The target is a two-component transcriptional regulator from Megasphaera, or possibly one domain of it. The binder is a 75-residue minibinder, and these are the two chains we work with.

Target: MRKKVIFRLVGGGIQVEEINHILFVESNGHVQQVHTVDGSMLETRQSLLAMLQTFETLAPGQFVSPGKGYIVNQSAIHIIKSEYIEVKGHKIPLAKRKYRQFQEDYFKFIFSKDA

Starting binder: SEEAEEAVEEAMQRLRRDYQAEMRFLRRLLRRAEGEEGGPELVRFLRRLMRRLRRYAQRMFEFLMRLLRRLEEAQ

Modelled complex:
């Protein structure tokens, strides 16, 4: 089943995205930047917490926060290193103390994922 | 040692890559069996095979994670 998320855009209007097309969300000042698979980016004033709750409802276990100001789609991660996660060439900071637990949770997700 | 930890991490990455590739292949076969070319017996067989692959990968991952944590504790 393909599930969709509605984003309320800065400047007005909405944008509908399939949940699996979302790569990561990054806070930038007072807006959140949502990056999608086609390389585009949308901006919304919806909070990270609200978006994470919506993502968890639509795709349980797929979206996590590796650190303050970020949400990442675990299915989109290419690289996990001690200090960052890489998604489509973007480096997302990862707290050093969280590295092993994040790595373990990621592999548990990969090997437990219903497709 | 750092070399041993790196070897275990590479083994985990290889496990992930192999698992994902094999699952992609099996899912293609499953879609064909469900839609056009198979019957319920083939669908059941493919799903059982996918479950076995998942359990194998989970067991190997758990072993590698325990090994990695033990190597880190030895430092």

All the structures and outcomes here come from computation, not from the bench, so every statement about binding is a prediction.

Look first at the site. The target offers a helical surface, with Y99, R100, Q103, E104, Y106, F107, I110 and F111 along it, strand residues H78 to I80 beside it, and a loop at K113 to A115. It is greasy around F107, I110 and F111, and charged around R100 and E104.

Two binder helices cover it. On helix 1, E9 pairs with target R100 and hydrogen-bonds to Y99, while M12, L15, R16, Y19 and Q20 lie over the nonpolar stretch. On helix 2, R54, A57, Q58 and F61 meet F111, M65 sits against E104, L68 lies against R100, R69 pairs with E104, and E72 pairs with R100. Each design below starts from the working design, the best so far.

The first design is E9R+R69H. It removes E9's salt bridge to target R100 and R69's salt bridge to E104. In silico it performs about level with the starting binder, which stays the working design. The pose shifts: R9 now lies against K81, and H69 hydrogen-bonds to R100 and Q103. The new polar contacts may offset the lost charge pairs, though R9 beside a lysine is hardly an ideal match.

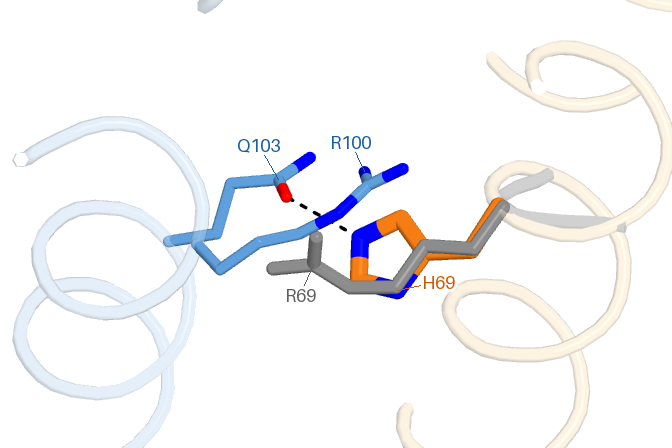
Close-up of R69H near target R100 and Q103, with the old side chain in gray, the new one in orange and the target's residues in blue. Throughout, dashed lines are the polar contacts of just the one model drawn; the discussion ignores those that don't recur across predictions.

Next comes Y19I+R27E+A57F. Y19 rests on target I110 and F111, A57 touches F111, and R27 has no steady contact. The calculation strongly disfavors this design, so the starting binder remains the working design. The model can't place the variant with confidence, leaving no new contacts to read. Losing the aromatic ring at 19 may matter, but three edits arrive together.

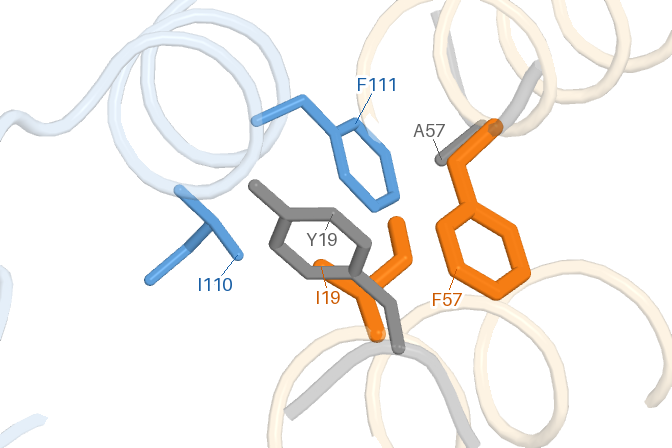
Close-up of Y19I and A57F near target I110 and F111.

Position 19 returns in Y19V+R27H, again replacing the tyrosine that covers I110 and F111. This design underperforms the working design by a wide margin in silico, and nothing is carried forward. Once more the binding pose is uncertain. Valine, like isoleucine, is nonpolar but smaller than tyrosine and has no ring, so lost aromatic surface is a reasonable inference, with R27H as a confounder.

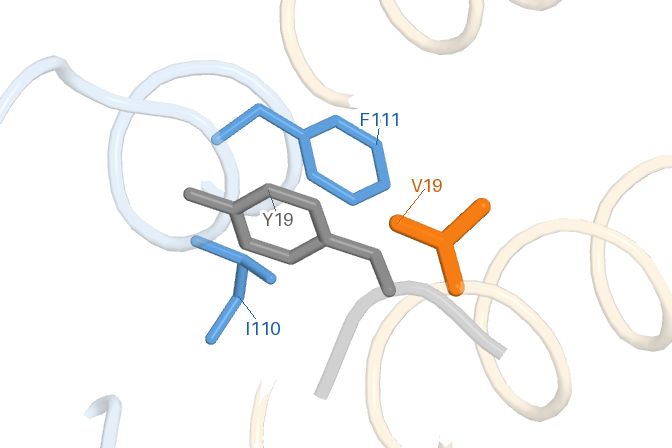
Close-up of Y19V near target I110 and F111.

Now helix 2, with R54E+F61W. R54 lies on target F111, while F61 reaches E104, F107 and F111. The design is heavily disfavored by the calculation, and the working design is unchanged. No reliable interface emerges. E54 would bring negative charge near target D114, a plausible problem, but the larger ring at 61 could equally be at fault.

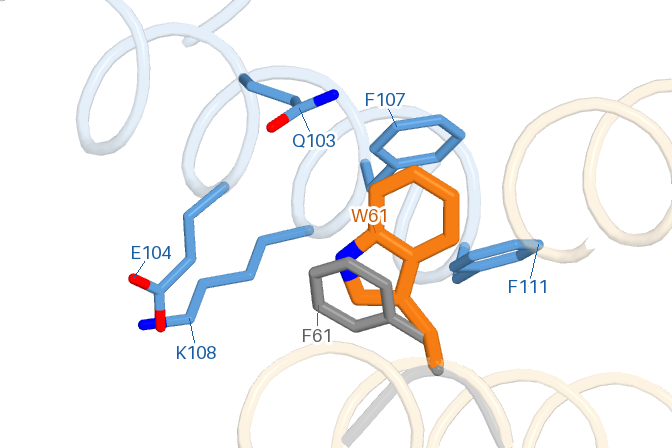
Close-up of F61W near target Q103, E104, F107, K108 and F111.

The next design, M12F+R54K+F61G, changes a residue on F107, one on F111, and the phenylalanine spanning E104, F107 and F111. It underperforms the working design, which therefore stays, but this time the interface can still be read. F12 spreads over Y106, F107 and F111, and K54 forms a salt bridge with D114. G61, however, keeps only a marginal contact with F107, and E9 loses its salt bridge to R100. The missing side chain at 61 is a likely cost, though not an isolated one.

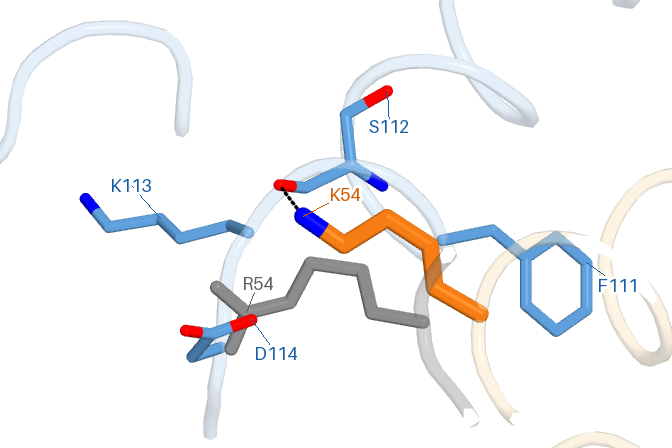
Close-up of R54K near target F111, S112, K113 and D114.

In L15R+M65K+L68P, the original residues touch F111, E104 and R100 in turn. The calculation disfavors the design by a large margin, and the starting binder is still the working design. Its pose can't be trusted. Placing charged R15 where leucine met a phenylalanine looks costly, and proline can disrupt a helix; the design can't separate these effects.

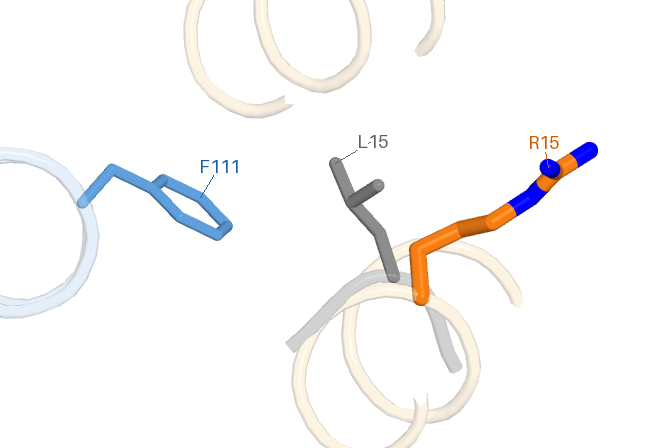
Close-up of L15R near target F111.

F61Y+R69K looks gentler. It keeps a ring at 61, over E104, F107 and F111, and a positive charge at 69, opposite E104. Even so, it falls far behind the working design in silico and isn't adopted. The model finds no dependable arrangement. Tyrosine's added hydroxyl may suit the greasy side of this pocket poorly, but the contacts don't settle which edit does the harm.

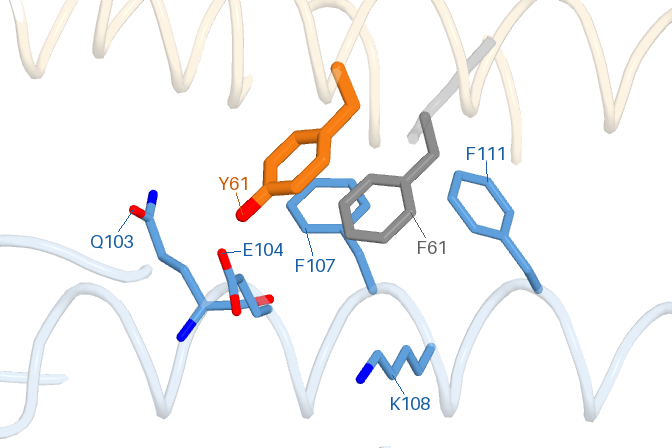
Close-up of F61Y near target Q103, E104, F107, K108 and F111.

R16V+Y19I takes an arginine from Y106 and F107 and the tyrosine from I110 and F111. It is strongly disfavored by the calculation, leaving the working design in place. Confidence in the pose is lost again. The result fits a need for the ring at 19; it says little about R16V alone.

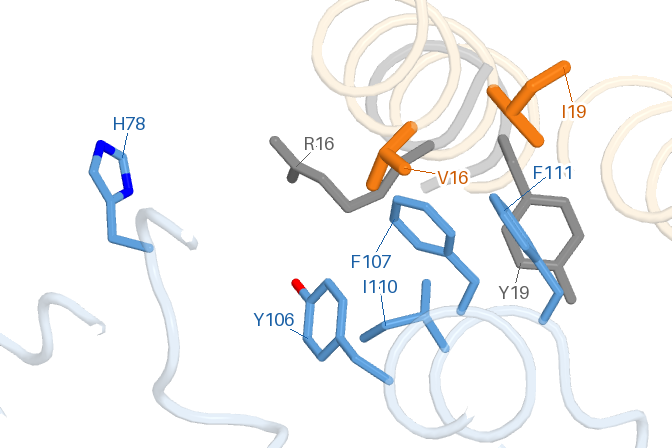
Close-up of R16V and Y19I near target H78, Y106, F107, I110 and F111.

R54K+F61A revisits two helix 2 positions, the first on F111 and the second across E104, F107 and F111. This design is worse than the working design in silico, so neither edit is kept. K54 touches F111 and S112 and pairs with D114, and E5 gains a salt bridge with R100. Yet A61 reaches only F111. As with glycine, the lost bulk at 61 may outweigh the new charge pairs.

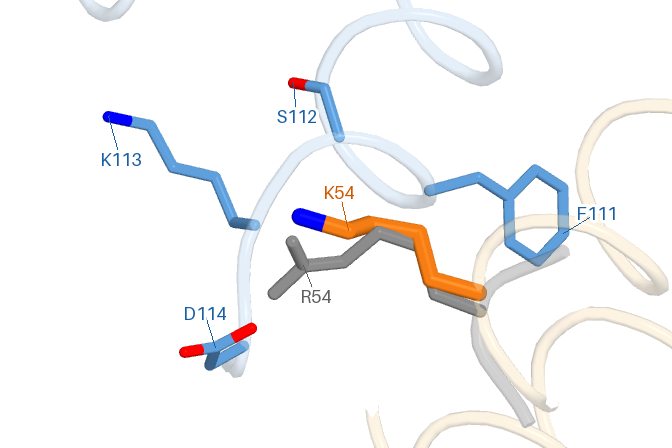
Close-up of R54K near target F111, S112, K113 and D114.

Q13N+M65F changes a residue at the edge of F107 and a methionine lying against E104. It outperforms the starting binder in silico, and both edits go into the working design. N13 touches F107 as lightly as Q13 did, while F65 covers both R100 and E104. An aromatic ring beside a positive charge can be favorable, a likely contribution here. There is a price: R69 loses its salt bridge to E104 and now sits near R100, positive beside positive.

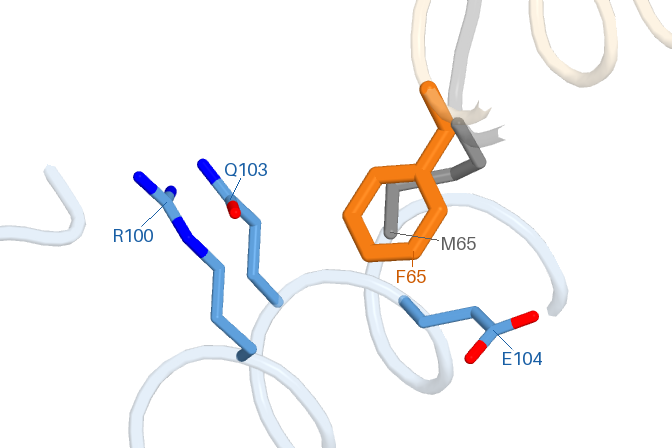
Close-up of M65F near target R100, Q103 and E104.

From that new base comes M12E+L15K+R54K. M12 covers Q103 and F107, L15 touches F111, and R54 meets F111 and S112 while pairing with D114. The calculation disfavors the design severely, and the working design keeps its N13 and F65. No confident interface is left to examine. Two charged side chains replacing nonpolar ones on helix 1 probably hurt, since they would face phenylalanines.

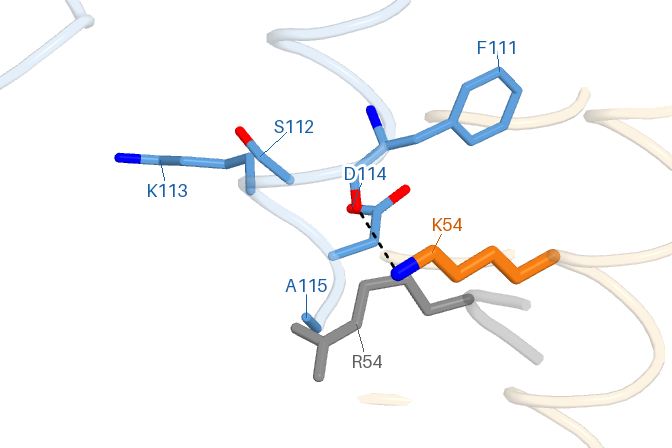
Close-up of R54K near target F111, S112, K113, D114 and A115.

R16A+Q20L+M23H follows. R16 lies over Y106, F107 and I110, Q20 on I110, and M23 on D114. The design is favored over the working design, and all three edits are carried forward. In a shifted pose, A16 keeps F107, L20 keeps I110, and H23 only grazes K113 and D114. N13 gains I79, while E9 trades its R100 salt bridge for contacts at K81 and S82. Leucine's nonpolar side chain suits I110 better than glutamine's amide, a likely help, but the gain belongs to the trio.

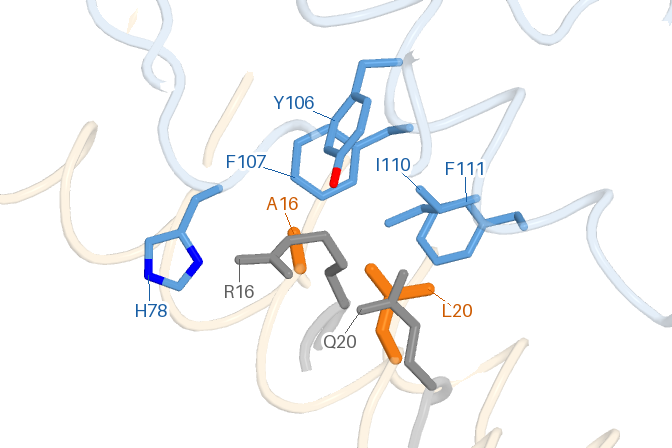
Close-up of R16A and Q20L near target H78, Y106, F107, I110 and F111.

L15M+R54H starts from this updated design, where L15 touches F107 and R54 both covers F111 and hydrogen-bonds to its backbone. It underperforms badly in silico and is set aside. The pose becomes unreliable. Methionine is still nonpolar, so polarity can't explain a fault at 15; the shorter histidine may lose R54's reach, but that remains a guess.

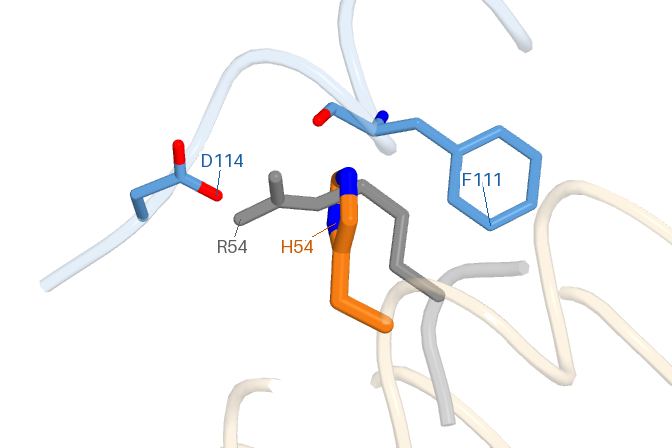
Close-up of R54H near target F111 and D114.

L20M+F61P changes the leucine on I110 and the phenylalanine over E104, F107 and F111. The calculation puts it far below the working design, so L20 and F61 stay. It gives no trustworthy pose. Proline both removes the ring and tends to break helices, making it the likelier culprit, though L20M is untested alone.

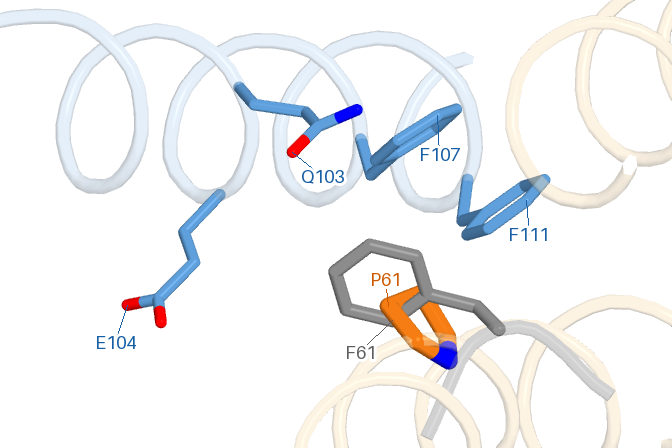
Close-up of F61P near target Q103, E104, F107 and F111.

M12L+L68A alters a methionine on Q103 and F107 and a leucine on Y99. This design outperforms the working design in silico and replaces it. L12 holds F107, and A68 just brushes R100. Meanwhile E9 regains its salt bridge to R100 and touches Y99, and F65 adds Q103. The smaller residue at 68 may leave room for these contacts, but the two edits share the credit.

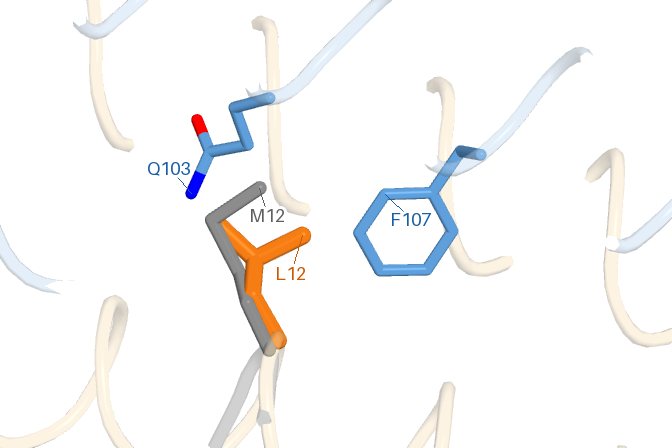
Close-up of M12L near target Q103 and F107.

Finally, L12I+R54M changes the leucine on F107 and the arginine on F111. In silico it is on a par with the working design, which is retained. I12 reaches Q103 and F107, and M54 still covers F111. M50 loses A115, and F61 lets go of F111 while gaining Q103. Nonpolar contact is preserved at both edited positions, which may explain the small net effect.

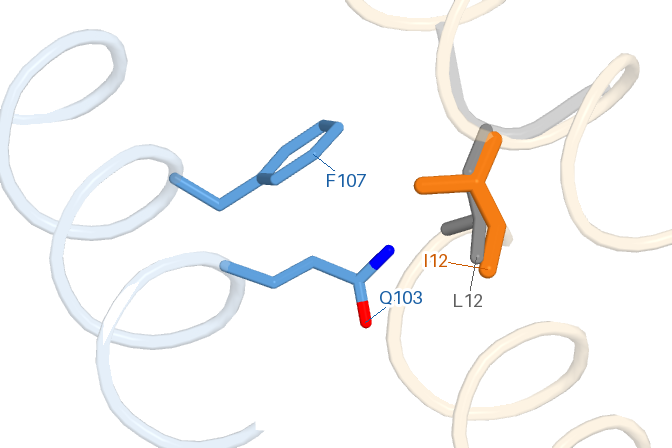
Close-up of L12I near target Q103 and F107.

The best design is therefore the one carrying M12L, Q13N, R16A, Q20L, M23H, M65F and L68A. It is predicted to be far better than the starting binder, with a confident interface.

Final binder: SEEAEEAVEEALNRLARDYLAEHRFLRRLLRRAEGEEGGPELVRFLRRLMRRLRRYAQRMFEFLFRLARRLEEAQ

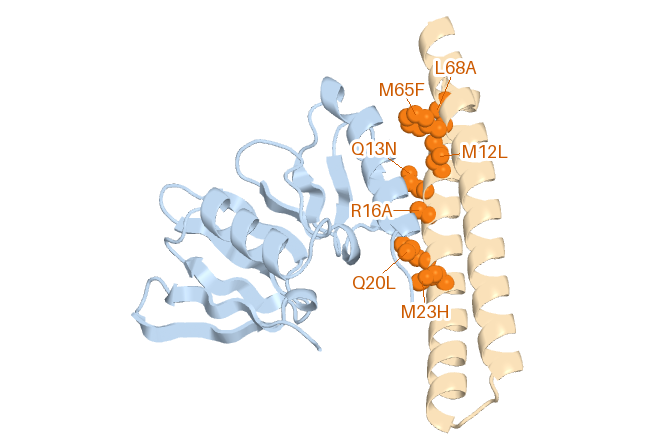
The whole final complex, with the target in pale blue, the binder in pale orange, and the side chains that differ from the start as orange spheres.

So what does this target want? The predictions favor a nonpolar face on helix 1. Position 12 takes leucine or isoleucine over F107, and glutamate there appears only in a failing design. Keep L15: arginine, lysine and methionine all sit in designs that fare far worse, always with other edits. Keep Y19 over I110 and F111, since no design with isoleucine or valine there succeeds. Alanine at 16 and leucine at 20 work together in the final design.

On helix 2, keep F61. Tryptophan, tyrosine, glycine, alanine and proline all accompany losses, although never alone. Phenylalanine at 65 suits the R100 and E104 region, and a small residue at 68 is compatible with it. Position 54 is less clear: arginine is the safe choice, methionine is tolerated, and lysine can pair with D114 but has appeared only in losing combinations.

At the charged end, acidic E9 and E72 suit R100, although the first design shows that E9 can be replaced when 69 changes too. Above all, avoid putting charge against the phenylalanines from helix 1, shrinking the aromatic residues at 19 and 61, or placing proline within the binding helices.